Editing a nanobody against a blue-light sensor

The target is a Paracoccus protein of the "sensors of blue light using FAD" family, or possibly one domain of it.

Target sequence: MQLTRLVYASHHGGTSEEALRDIFDRSCSNNEKDGITGLLIAGEEDFLQLLEGGRTEVAECMMRIMKDDRHQRIRILLAGETGSRLFSEWSMRCMTTAQIRRKSRIATG

Starting nanobody, numbered sequentially along the chain: DVQLVESGGGLVQPGGSLRLSCAASESDLSIYNIAWYRQGPGEQRELVAVIFSVGFPVYADSVKGRFTISRDNAKNMVYLLMSNLRPEDTAVYYCNRKNANPWGQGTQVTVSS

Predicted starting complex, target first:
Amino acid sequence: MQLTRLVYASHHGGTSEEALRDIFDRSCSNNEKDGITGLLIAGEEDFLQLLEGGRTEVAECMMRIMKDDRHQRIRILLAGETGSRLFSEWSMRCMTTAQIRRKSRIATG
Amino acid sequence: DVQLVESGGGLVQPGGSLRLSCAASESDLSIYNIAWYRQGPGEQRELVAVIFSVGFPVYADSVKGRFTISRDNAKNMVYLLMSNLRPEDTAVYYCNRKNANPWGQGTQVTVSS
């Protein structure tokens, strides 16, 4: 089974917590519906996202991202085909870097 | 700081085809995501298609299956091949990077019976 895997980074410039929650909610909802799995990480001013899914569905996701002004300076870091998902157990995981750092401290204790 | 020039517009009949070109004078287009936009009479500029730097194309629903965006890095060009044109495709077409200034003059496409 051939899937598309795409990794991109973008700039949000310090989006408010409310706007960030909205982005996470829409990303999870749209991607779950479209069979896209992956990870969305929000740092202080940037997004990093990995998308895995059908070619058409990933392309439609990228069109939505192109129309969203909270995704500036989009940079494609990797694009290709894959035979298996990295995130087959979750639809789309959305996290902030603060959440990642908090969990990392607990794990290393 | 990247200046893009659109060309290839014209008058065509419904069902016809046209290829638009996007050229840069002194910038290497291969490192950029290039998008085609269009603006019809009295309308807002809308995104039509994007070709990302890695060659991944995406399209608006209104043009899927009829338009093809491509790049030729050897010629430093991006193209929009428009097929099966409809009157509602009538617009000035622009190429640019997302949220970049300035915009070029665009190229007029008119689809009329």

All structures and effects on binding described here are computed predictions, and none comes from an experiment.

What happens in the first trial, when the binder's CDR2 takes the edit V54N?

Prediction: A large loss. In the starting design, Val54 rests against Ile76 on a target strand. With Asn there, the binder can no longer be placed reliably. A polar amide is probably a poor partner for that hydrocarbon side chain. The starting design remains the baseline.

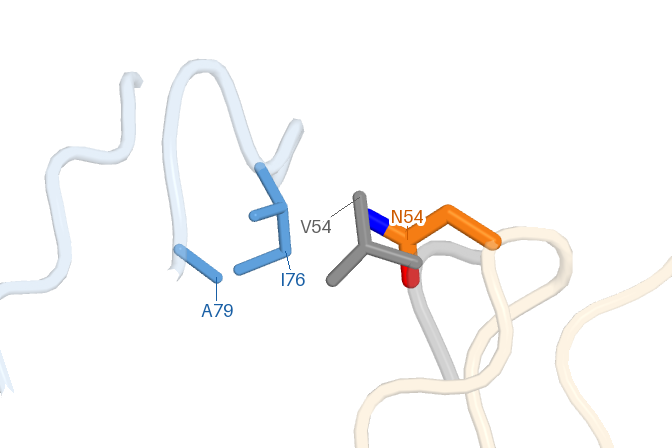
V54N beside target Ile76 and Ala79, with the old side chain gray, the new one orange and target residues blue. Each close-up shows one of several predicted models, with close polar atoms joined by dashes; the description keeps to bonds found in a majority of the models.

How does N33E, in CDR1, compare?

Prediction: Binding is much weaker. The binder's Asn33 hydrogen-bonds to the backbone of target Ile74, whereas the Glu variant has no dependable binding position. Glu is longer, negatively charged and unable to donate a hydrogen bond, any of which could spoil this contact. Asn33 stays.

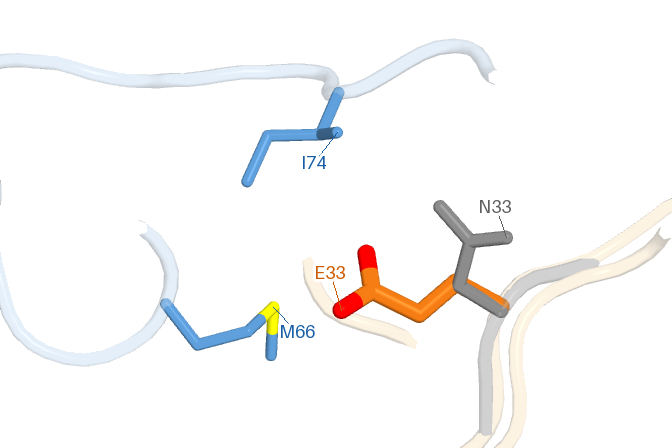
N33E laid onto the earlier design's pose, with target Met66 and Ile74.

What does V50W do in CDR2?

Prediction: It is expected to reduce affinity sharply. The binder's Val50 touches Met66 on the target helix, and with Trp no convincing complex emerges. Both side chains are hydrophobic, so the likely trouble is the bulk of the indole ring. The edit is dropped.

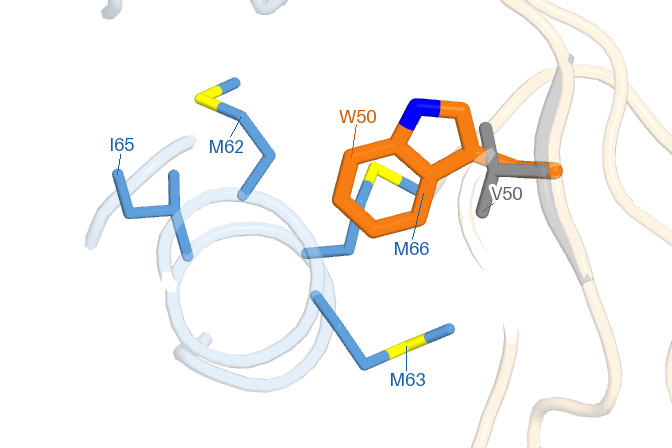
V50W laid onto the earlier design's pose, with target Met62, Met63, Ile65 and Met66.

And N99G, in CDR3?

Prediction: A gain. Asn99 only grazes target Asp69 and Gln72, and Gly makes no lasting contact. Its binder neighbour Lys98, however, gives up a salt bridge with Asp69 and acquires a hydrogen bond to the backbone of target His71. The flexibility of Gly may let Lys98 settle better against that target loop. N99G joins the baseline.

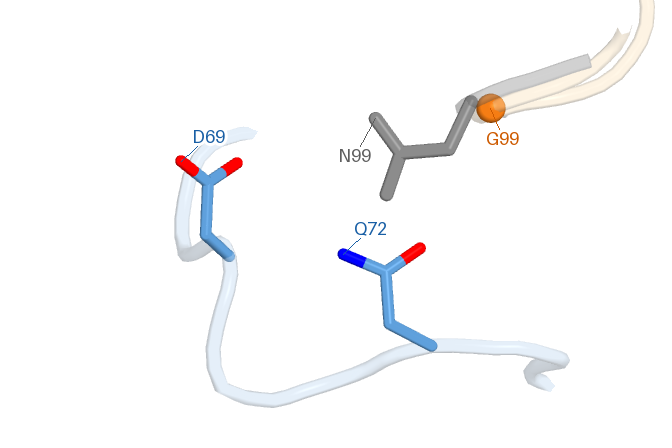
N99G with target Asp69 and Gln72.

Back in CDR2, what follows from F56P?

Prediction: The edit is predicted to be very harmful. The binder's Phe56 spans target Thr4 and Leu6 on a strand and Arg55 and Ala59 on the helix. With Pro, the placement becomes uncertain. Pro probably cannot cover the same surface, and it also constrains the backbone. Phe56 is retained.

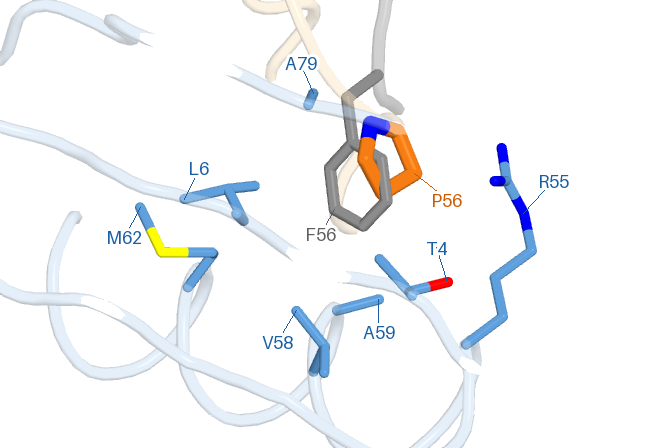
F56P laid onto the earlier design's pose, with target residues including Thr4, Leu6, Arg55 and Ala59.

What about P57W, one position along?

Prediction: A large loss against the baseline. The binder's Pro57 merely brushes target Arg55 and Ala59, yet the Trp variant finds no reliable fit. Such light contacts do not explain the result, though Pro may help shape CDR2, or Trp may lack room. Pro57 stays.

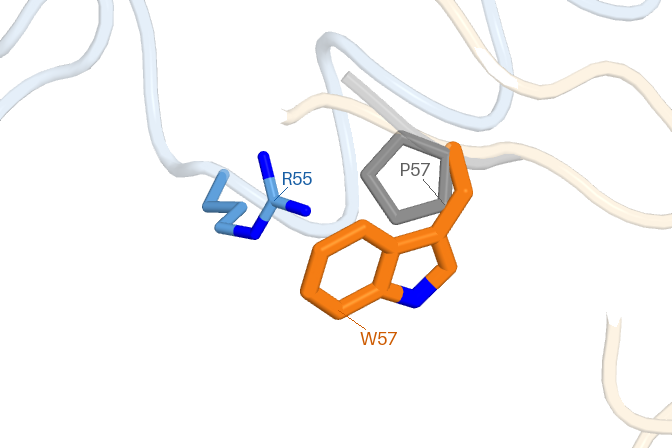
P57W with target Arg55.

How does the next trial, K98R in CDR3, turn out?

Prediction: Affinity is expected to fall steeply. The binder's Lys98 hydrogen-bonds to the backbone of target Ile65, Met66, Asp68 and His71, where the helix runs into a loop, and lies against Met66. Arg keeps the charge but leaves the complex ill defined. Backbone oxygens here plausibly suit a compact ammonium group better than a broad, flat guanidinium. The baseline keeps Lys.

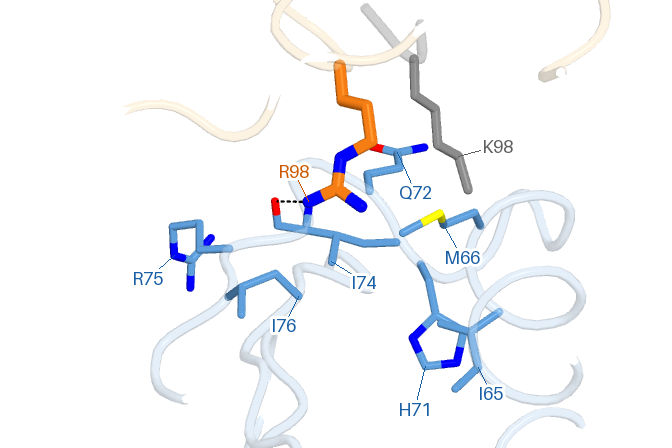
K98R with target residues including Ile65, Met66, His71 and Ile74.

What if CDR2 takes F52E and F56Y together?

Prediction: Binding is far weaker. The binder's Phe52 sits on target Met62, Met66 and Ile76, while Phe56 covers Thr4, Leu6, Arg55 and Ala59. The double variant cannot be positioned with confidence. Burying a carboxylate among hydrophobic residues is likely to be costly, but the trial cannot separate that from the hydroxyl added at 56. Neither edit is kept.

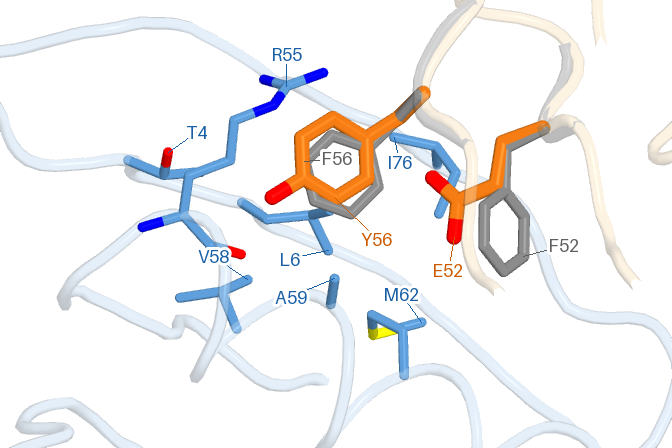
F52E and F56Y laid onto the earlier design's pose, with target residues including Leu6, Ala59, Met62 and Ile76.

What comes of pairing Y59K in CDR2 with K98Y in CDR3?

Prediction: The pair is predicted to be very harmful. The binder's Tyr59 has only a glancing contact with target Met63, whereas Lys98 is tied into the target backbone. With both replaced, no trustworthy arrangement appears. K98Y is the likelier cause, since Tyr lacks the ammonium group, but it is not tested alone. The baseline is unchanged.

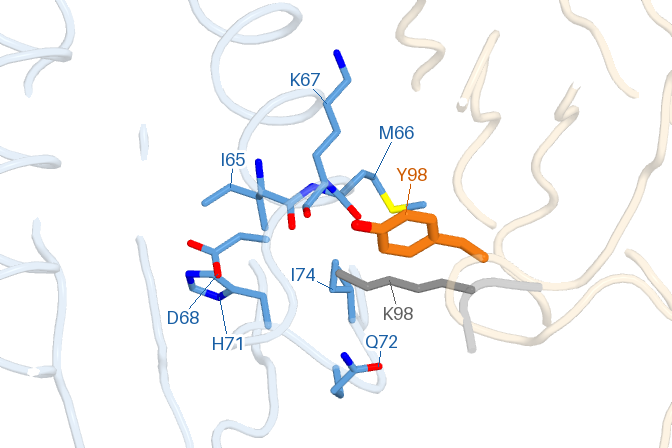
K98Y laid onto the earlier design's pose, with target residues including Ile65, Met66, Asp68 and His71.

How do F52Y and Y59F, both in CDR2, fare together?

Prediction: A large loss. The binder gains a hydroxyl at 52, whose ring meets target Met62, Met66 and Ile76, and loses one at 59, which hardly reaches Met63. The modelled complex becomes unreliable. The hydrophobic site around 52 may have no room or partner for a hydroxyl, although either edit could contribute. Both are discarded.

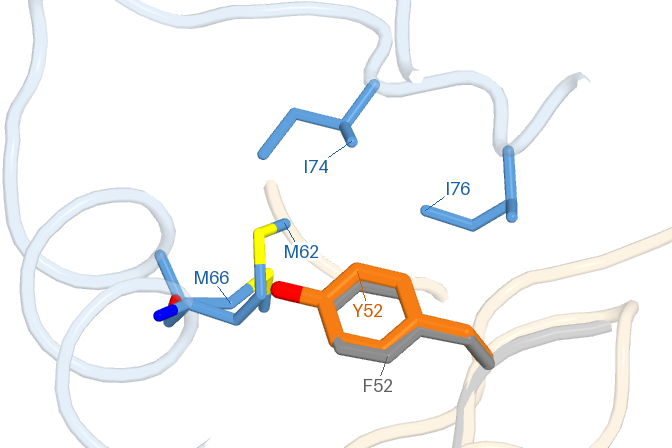
F52Y laid onto the earlier design's pose, with target Met62, Met66, Ile74 and Ile76.

What is the effect of S53N, also in CDR2?

Prediction: It is expected to enhance affinity. Ser53 has no consistent contact with the target, but Asn hydrogen-bonds to the backbone of Ile76 and nestles against that residue. The binder's Phe52 now also meets target Ile74, and Phe56 meets Ile76. The longer amide seems to reach the strand and draw CDR2 closer. S53N is carried forward.

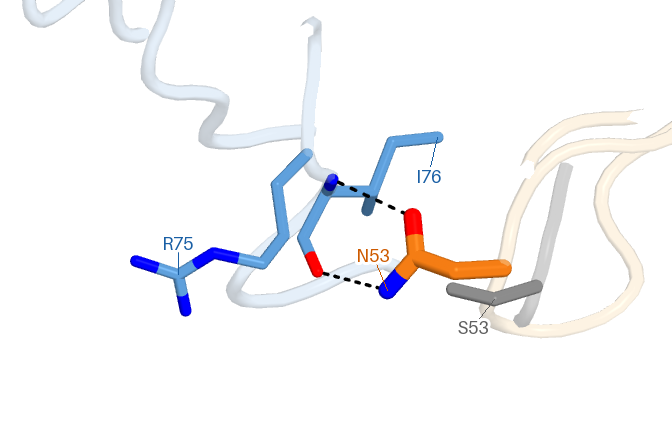
S53N with target Arg75 and Ile76.

What happens when V58A and Y59K enter CDR2 together?

Prediction: Binding is stronger. The binder's Ala58 touches target Ala59 and Met63, just as Val did, and Lys59 skims Met63 as Tyr did. These unchanged contacts do not account for the gain, and neither edit can take the credit alone. Both enter the baseline. That Lys59 is tolerated here adds to the suspicion that K98Y caused the earlier loss.

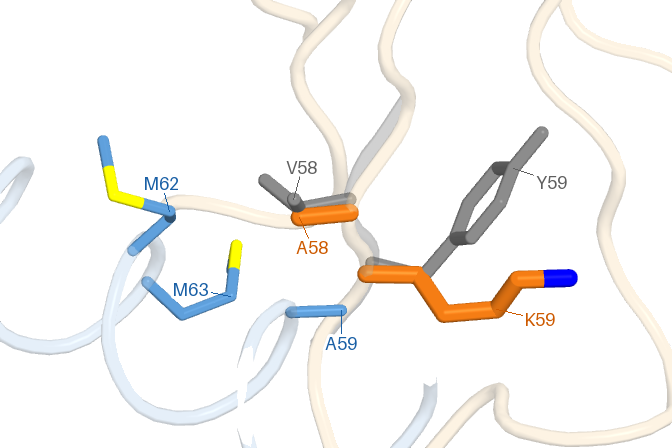
V58A and Y59K with target Ala59, Met62 and Met63.

On this baseline, what does F56G do?

Prediction: A large loss. The binder's Phe56 now bridges target Leu6, Ala59 and Ile76, and without its side chain the docking is uncertain. Taken with F56P, this suggests that the site needs a large hydrophobic group linking helix and strands. Phe56 stays.

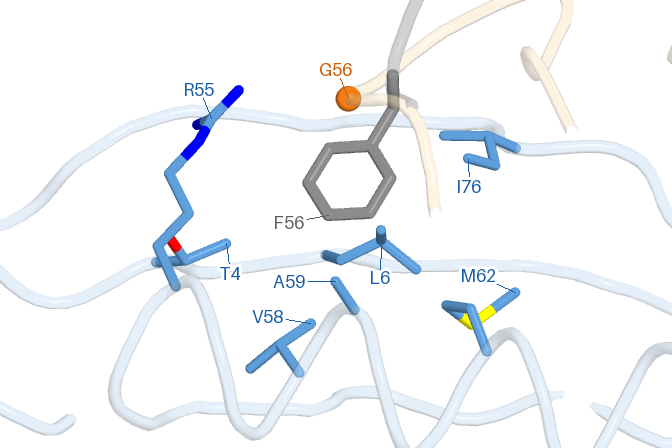
F56G laid onto the earlier design's pose, with target residues including Leu6, Ala59 and Ile76.

And F52V, in the same loop?

Prediction: The edit is expected to reduce affinity greatly. The binder's Phe52 contacts target Met62, Met66, Ile74 and Ile76, while the Val variant has no well-supported position. Val is hydrophobic but probably too short to fill the site. With the paired trials involving Glu and Tyr, this points to a need for a large, wholly nonpolar side chain. Phe52 is kept.

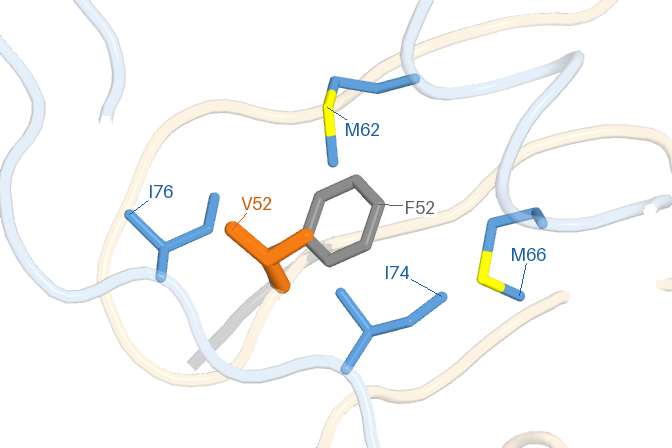
F52V laid onto the earlier design's pose, with target Met62, Met66, Ile74 and Ile76.

Where does K98H, in CDR3, leave the design?

Prediction: Binding is weaker than for the baseline. His keeps the backbone hydrogen bond to target Met66 and lies against Met66 and Ile74, but the bonds that Lys makes to Ile65, Asp68 and His71 are gone. A short, mostly neutral ring apparently cannot engage the surrounding backbone as a flexible amine does, which also fits the Arg and Tyr results. Lys98 remains.

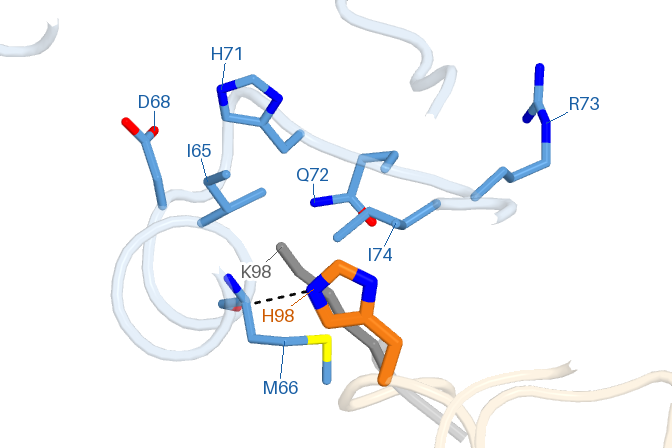
K98H with target residues including Ile65, Met66, Asp68, His71 and Ile74.

What does A58I bring to CDR2?

Prediction: A loss. Ile keeps the contacts with target Ala59 and Met63 and adds Met62, but the binder's Phe56 loses touch with target Ala59 and Ile76. The larger side chain may prop the loop away from the target, consistent with Ala replacing Val in the pair that was kept. The edit is dropped.

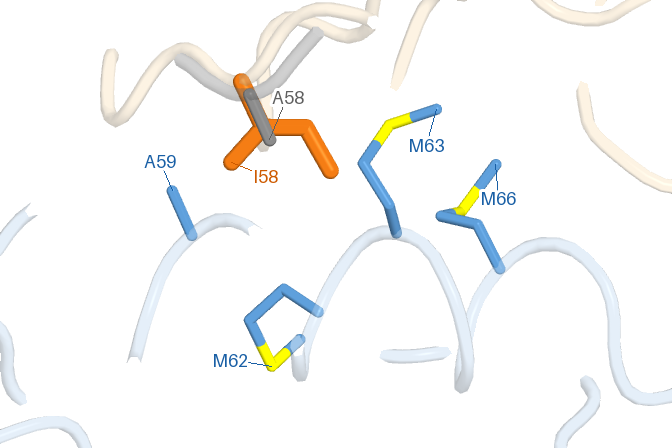
A58I with target Ala59, Met62, Met63 and Met66.

The best design overall carries S53N, V58A, Y59K and N99G. Its predicted binding is much stronger than that of the start, and its interface is modelled with confidence.

Final sequence: DVQLVESGGGLVQPGGSLRLSCAASESDLSIYNIAWYRQGPGEQRELVAVIFNVGFPAKADSVKGRFTISRDNAKNMVYLLMSNLRPEDTAVYYCNRKGANPWGQGTQVTVSS

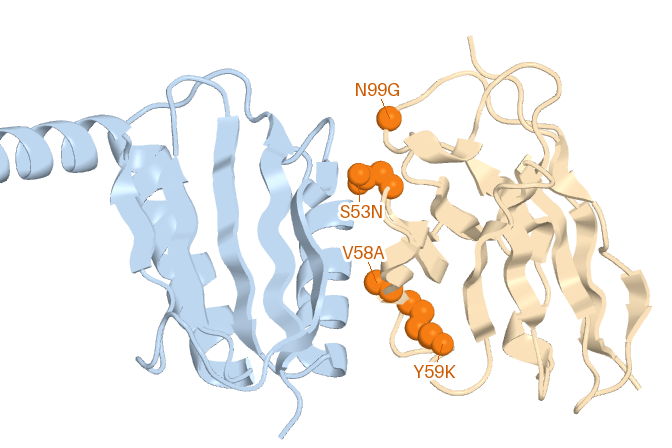
The whole final complex, with the target pale blue, the binder pale orange and the side chains that differ from the start as orange spheres.

What, then, does this target want from a binder? The predictions favor close hydrophobic cover of its helix at Ala59, Met62, Met63 and Met66, and of nearby Leu6, Ile74 and Ile76. The binder supplies this with Phe at 52 and 56, Val at 50 and 54, and a small residue at 58, where Ala does better than Ile. Framework Leu47 adds contacts with target Met63, Met66 and Lys67.

They also favor polar groups that fit the target's backbone: binder Asn33 at Ile74, Asn53 at Ile76, and Lys98 where the helix ends, with Gly beside it at 99. The binder's Lys64 forms a salt bridge with target Glu60, and its Asp61 sits near that same negative charge, but no trial tests either.

The predictions argue against shrinking either Phe, adding bulk at 50, 57 or 58, placing a polar amide at 54 or Glu at 33, and replacing Lys98, even with Arg. Polar replacements at 52 also look unfavorable, though they appear only alongside other edits.